The target is a DUF3173 domain-containing protein from Lactobacillales.

Target sequence: MQSSVVTKEELIRMGFRPNQAKTILHEARQIMVKNGKKYWANPRLQVAPRAIIEDVILGIPLDKGDNDDCN

Starting minibinder sequence: SSLRKVKRLLSNILNLLLDVIDFADENGIPESIVDKMIDLINDALIKAIDMIGKGKADEKLLAEAEESFKKAEELFEETKEAVAQ

All structures and effects on binding are computed rather than measured, and each outcome reflects how a predicted interface is judged.

## Mutant 1

Once S11I/A24Y is made, the binder is predicted to grip the target more loosely than the starting design, which remains the running best. Originally, binder Ser11 grazes target Met1 and binder Ala24 rests against target Tyr39. The mutant has no reliable pose, so contacts cannot explain the loss.

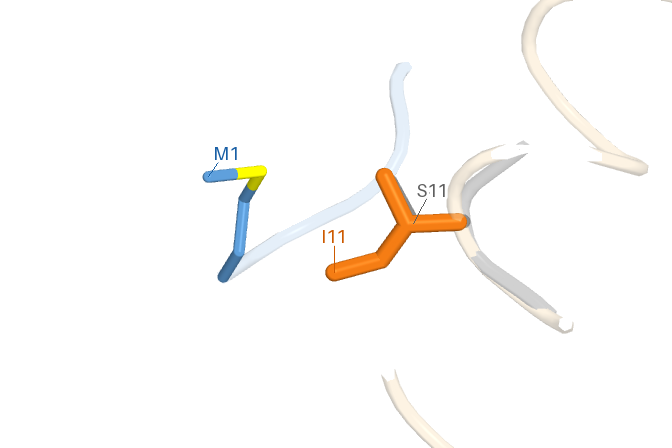
S11I is overlaid on the earlier pose near target Met1, with the old side chain gray, the new one orange and the target residue blue. These views use one predicted model apiece and draw its polar contacts as dashes; only those that persist from model to model count as bonds in the text.

## Mutant 2

By the prediction, I21L/D25Q/I46N/G53E is a large gain for binding. On binder helix 1, Leu21 keeps the isoleucine's contacts with target Trp40 and Leu45 and adds Tyr39. Binder Gln25 hydrogen-bonds to the target backbone at Gly36 and Lys38, whereas aspartate reaches Lys38 and Tyr39. On helix 2, position 46 still only brushes target Gln46, while Glu53 gains contact with target Glu9 despite their like charges. Binder Leu17 loses target Val47.

Fuller coverage of the aromatic patch may contribute, but no edit is isolated. All four are carried forward.

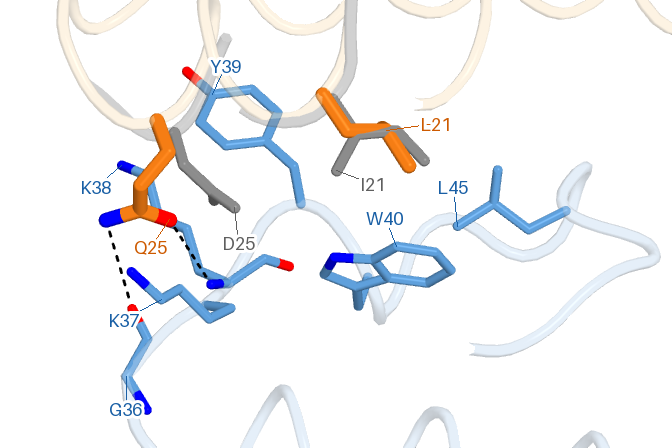
D25Q and I21L are shown with target Gly36 through Trp40 and Leu45.

## Mutant 3

Following L17Y/L21W/A24W/V34W, the modelled complex is far less stable than that of the running best. Binder Leu17, Leu21, Ala24 and Val34 together cover target Tyr39, Trp40 and Leu45. Four large rings plausibly overcrowd this surface, although the new pose is too uncertain to show it.

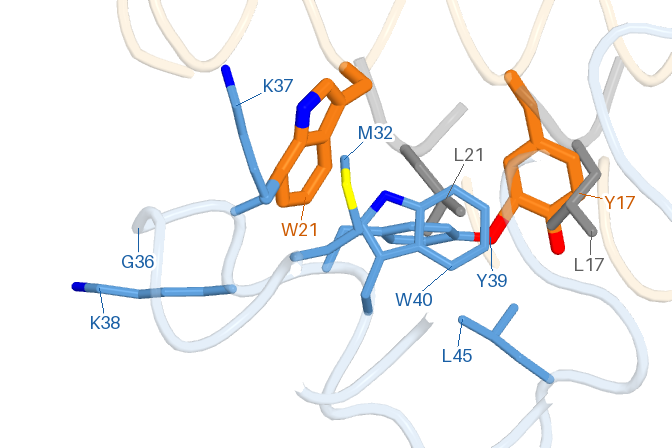
L21W and L17Y are shown near target Tyr39, Trp40 and Leu45.

## Mutant 4

With Q25R/E53Q, the binder is expected to hold the target much more loosely than the running best does. The edits replace binder Gln25, which bonds to the target backbone, and binder Glu53, beside target Glu9. No dependable pose results, and any relief of charge repulsion at Glu9 appears insufficient to rescue the pair.

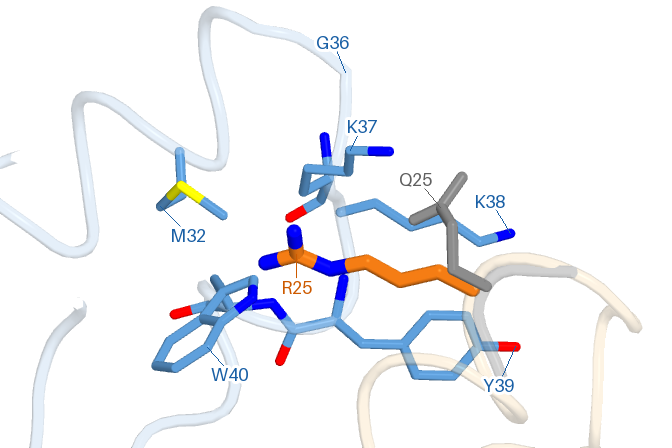
Q25R is overlaid on the earlier pose near target Gly36, Lys37 and Lys38.

## Mutant 5

L14F/A24Y/Q25T/V34A is a computed loss for binding. Binder Phe14 retains target Val5 and Thr7 and adds Ser3, while binder Tyr24 and Ala34 still meet target Tyr39. Binder Thr25 touches target Lys37 but lacks the glutamine's backbone hydrogen bonds, so its shorter reach is one possible cause.

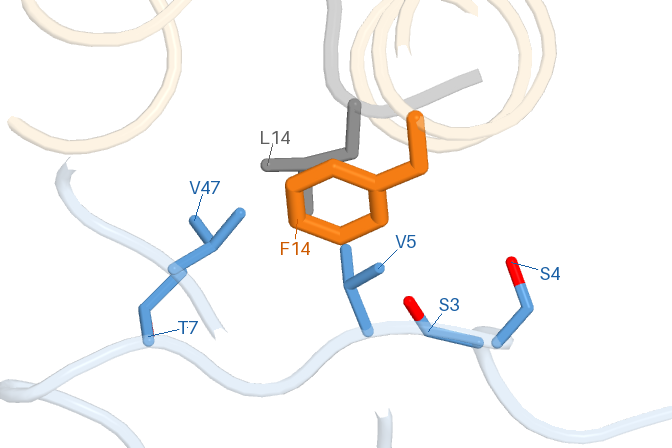
L14F is shown with target Ser3, Val5 and Thr7.

## Mutant 6

After A24P/E53D, the complex is predicted to be much less stable. Binder Pro24 largely gives up the alanine's contact with target Tyr39, and the shorter Asp53 only skims target Glu9 and Arg13. Binder Gln25 loses its bond to target Gly36, although it and binder Leu17 gain packing contacts. Proline lacks a backbone amide hydrogen and may disturb helix 1.

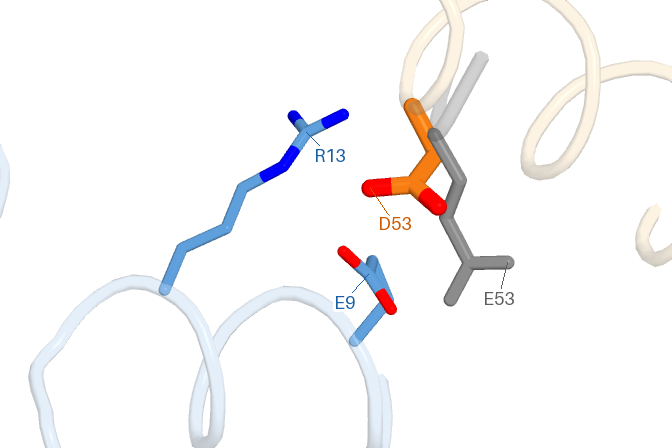
E53D is shown with target Glu9 and Arg13.

## Mutant 7

Once L18Y/G28S/N42F/N46D is made, the modelled grip is far looser than that of the running best. Beforehand, binder Leu18 lies against target Val5 and Trp40, and binder Asn42 bonds to the backbone of target Arg44. Binder Gly28 and Asn46 make only marginal contact. Phenylalanine cannot supply that side-chain bond and tyrosine may crowd position 18, but there is no trustworthy pose to confirm either cause.

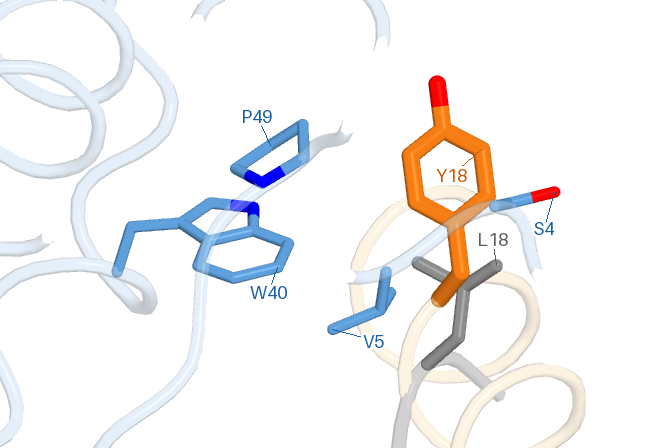
L18Y is shown with target Ser4, Val5, Trp40 and Pro49.

## Mutant 8

As modelled, I29V/E53Y is a loss for binding. Binder loop residue 29 keeps its hydrogen bond to target Tyr39, as befits a bond made through the binder's backbone. Binder Tyr53 loses the glutamate's contact with target Glu9 and finds no steady replacement, which may account for the decline.

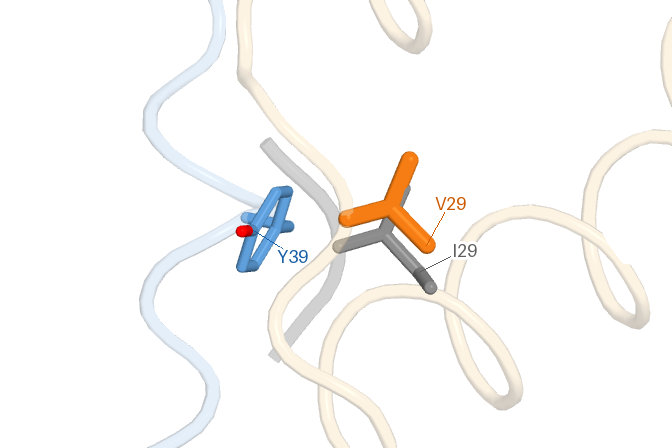
I29V is shown with target Tyr39.

## Mutant 9

Following L14S/L21Y/I29V/E53Y, the predicted complex is far less stable, with no well-defined pose. Besides repeating the previous pair, this mutant removes binder Leu14 from target Val5 and Thr7 and enlarges binder residue 21 against target Tyr39, Trp40 and Leu45. Lost hydrophobic packing and crowding could both contribute.

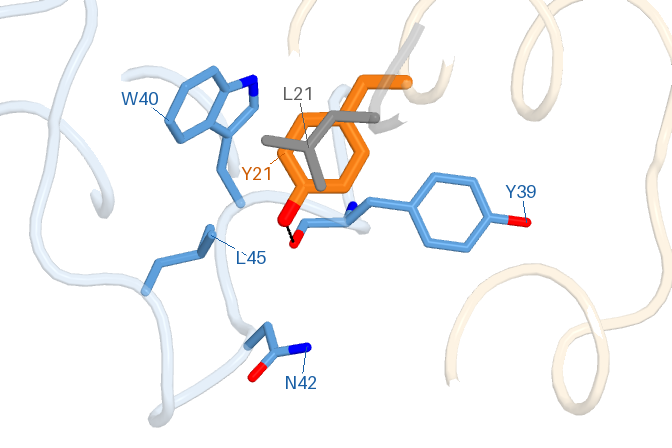
L21Y is shown with target Tyr39, Trp40, Asn42 and Leu45.

## Mutant 10

With L14R/N46H, the binder is computed to grip much more weakly than the running best. Binder Arg14 keeps target Val5, trades Thr7 for Ser3 and forms a salt bridge with target Glu10. Binder His46 loses the faint contact with target Gln46. These changes do not readily explain so large a loss.

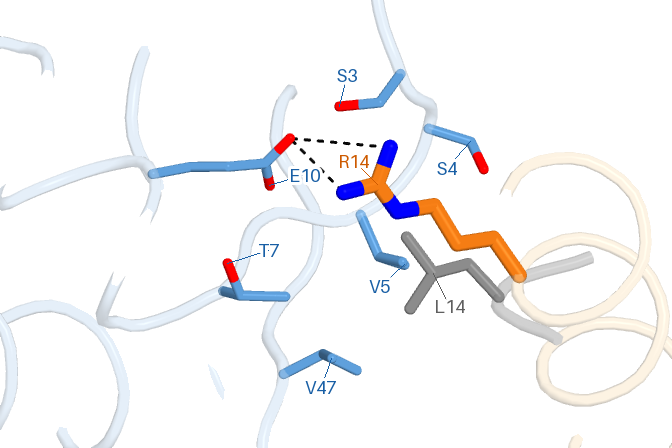
L14R is shown with target Ser3, Val5, Thr7 and Glu10.

## Mutant 11

D39Q/I49T is a predicted gain for binding, and both helix 2 edits join the running best. Binder Gln39 lies against target Arg44 in place of the aspartate's salt bridge. Binder Thr49 keeps target Glu9 but releases Thr7, and binder Glu53 stops packing against Glu9. A small polar residue may suit this acidic neighbour better than isoleucine, though the contacts offer no clear explanation.

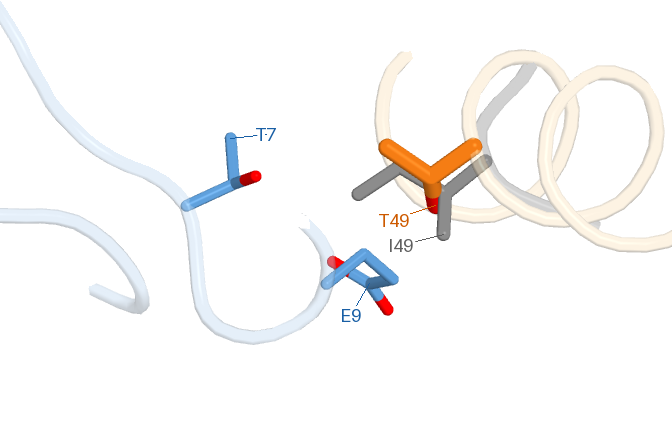
I49T is shown with target Thr7 and Glu9.

## Mutant 12

After L17R/Q25V/D35F/T49Y, the computed complex is far less stable than that of the new running best. The edits put a charge beside target Leu45 and a bulky ring beside target Glu9. They also remove the polar groups by which binder Gln25 holds the target backbone and binder Asp35 holds target Asn42 and Arg44. With the pose unresolved, any of these could be responsible.

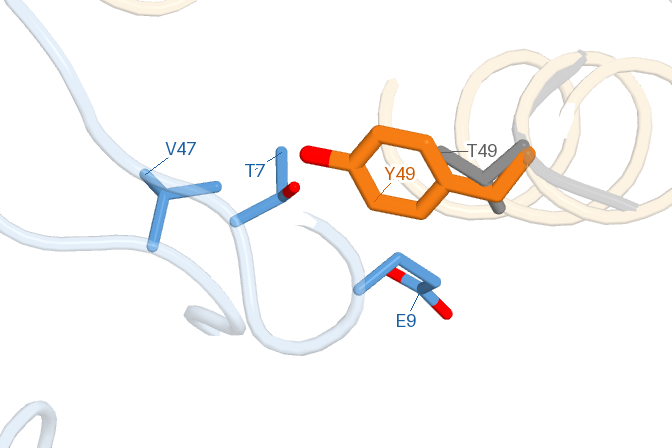
T49Y is overlaid on the earlier pose with target Thr7, Glu9 and Val47.

## Mutant 13

Once K7R/L18V is made, the binder is predicted to grip more tightly than the running best, and both edits are kept. Binder residue 7 has no steady target contact in either form. Binder Val18 retains target Val5 but leaves Trp40, while binder Leu17 regains target Val47. Binder Asp35 loses packing against target Arg44 but keeps the salt bridge. The smaller valine may let helix 1 settle more favorably.

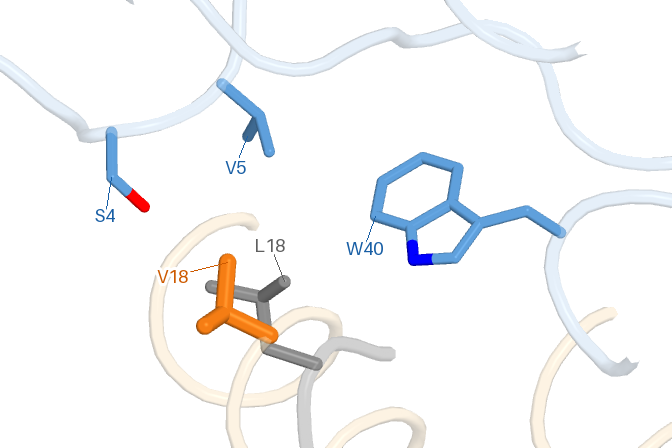
L18V is shown with target Ser4, Val5 and Trp40.

## Mutant 14

By the calculation, N15Y/L17I/D35H/E53H is a large loss for binding. In the running best, binder Asn15 grazes target Ser3, binder Leu17 covers target Leu45 and Val47, and binder Glu53 meets target Glu9. Histidine at binder position 35 removes the negative charge paired with target Arg44, a plausible cause that the uncertain pose cannot confirm.

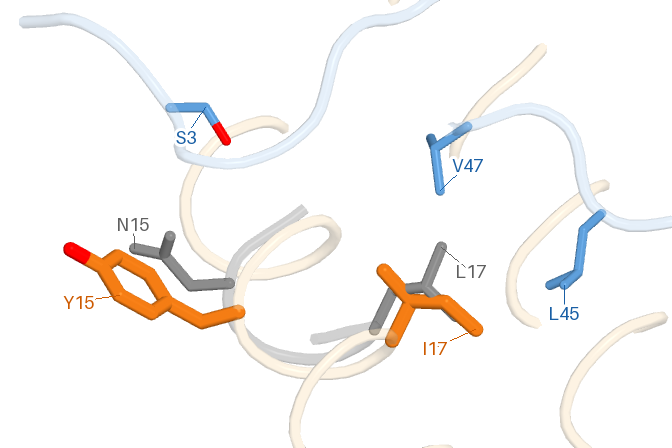
L17I and N15Y are shown with target Ser3, Leu45 and Val47.

## Mutant 15

Following R7S/L14K/S32K/T49I, the modelled complex is about as stable as before, and the running best is unchanged. Binder positions 7 and 32 still lack steady target contacts. Binder Lys14 keeps target Ser3 and Val5, loses Thr7 and forms a salt bridge with Glu10, while binder Ile49 picks up target Thr7. These changes may offset one another.

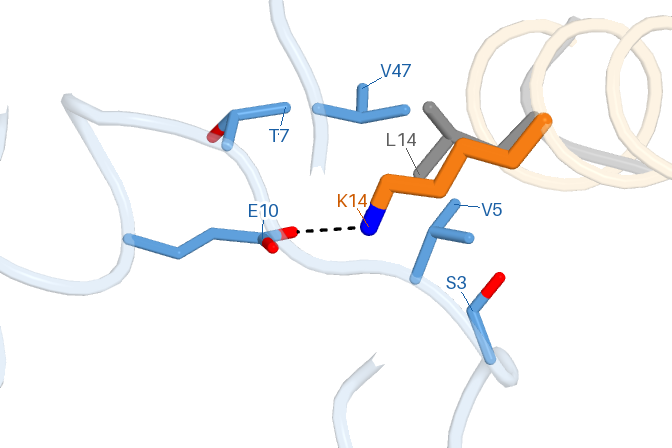
L14K is shown with target Ser3, Val5, Thr7 and Glu10.

## Mutant 16

With L17W/Q25I/D35S/N42W, the expected grip is far weaker than that of the running best, and the binder cannot be placed reliably. Binder Gln25, Asp35 and Asn42 previously make polar links to target Gly36, Asn42 and Arg44. Replacing all three while adding bulk beside target Leu45 and Val47 probably disrupts several anchors at once.

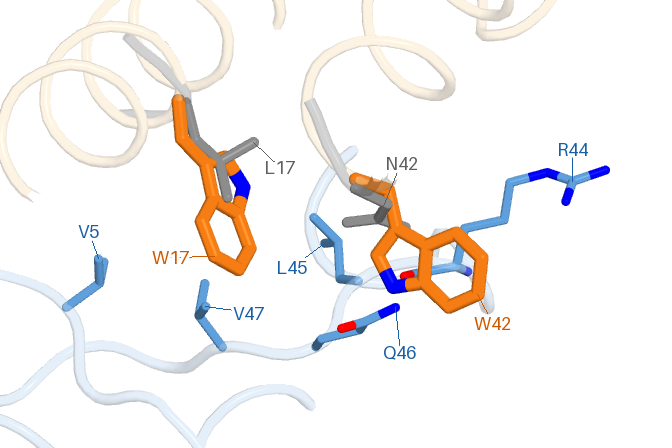
L17W and N42W are overlaid on the earlier pose with target Val5 and Arg44 through Val47.

## Mutant 17

D35L/N46Y is a large predicted loss for binding. Binder Leu35 forfeits the hydrogen bond to target Asn42 and the salt bridge to target Arg44. Binder Ile38 also loses both residues, and binder Ile29 loses its bond to target Tyr39. Binder Tyr46 gains packing against target Gln46, so the missing aspartate is the likelier cause, although it is not tested alone.

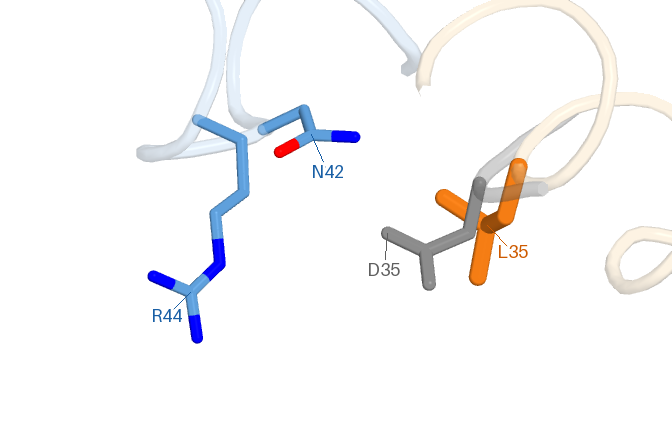
D35L is shown with target Asn42 and Arg44.

## Overall best design

Mutant 13 ranks highest and is predicted to bind far better than the start. It carries K7R/L18V/I21L/D25Q/D39Q/I46N/I49T/G53E.

Final sequence: SSLRKVRRLLSNILNLLVDVLDFAQENGIPESIVDKMIQLINDALNKATDMIEKGKADEKLLAEAEESFKKAEELFEETKEAVAQ

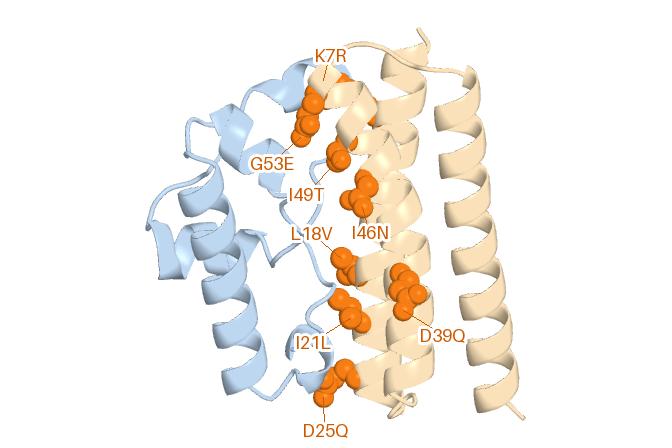
The final complex is shown with the target pale blue, the binder pale orange and side chains that differ from the start as orange spheres.

## What the target favors

Every mutant combines edits, so preferences at single positions are inferences. The predictions favor a binder face of small to medium aliphatic side chains. Binder Leu14, Leu17 and Val18 cover target Val5, Thr7, Leu45 and Val47, while binder Leu21, Ala24, Val34 and Ile38 surround target Tyr39, Trp40 and Leu45.

Around this core, they favor polar partners for the target's loops: binder Gln25 for the backbone of target Gly36, binder Asp35 for target Asn42 and Arg44, and binder Asn42 for the backbone of target Arg44. The best design also sets Gln39 against target Arg44, and Thr49 and Glu53 against target Glu9.

The predictions disfavor several bulky aromatics on the binding face, proline within helix 1, and replacement of binder Gln25 or Asp35. Charge pairing alone is a poor guide: a new salt bridge from binder position 14 accompanies no predicted gain, the one from position 39 is dispensable, and binder Glu53 is tolerated beside a like charge.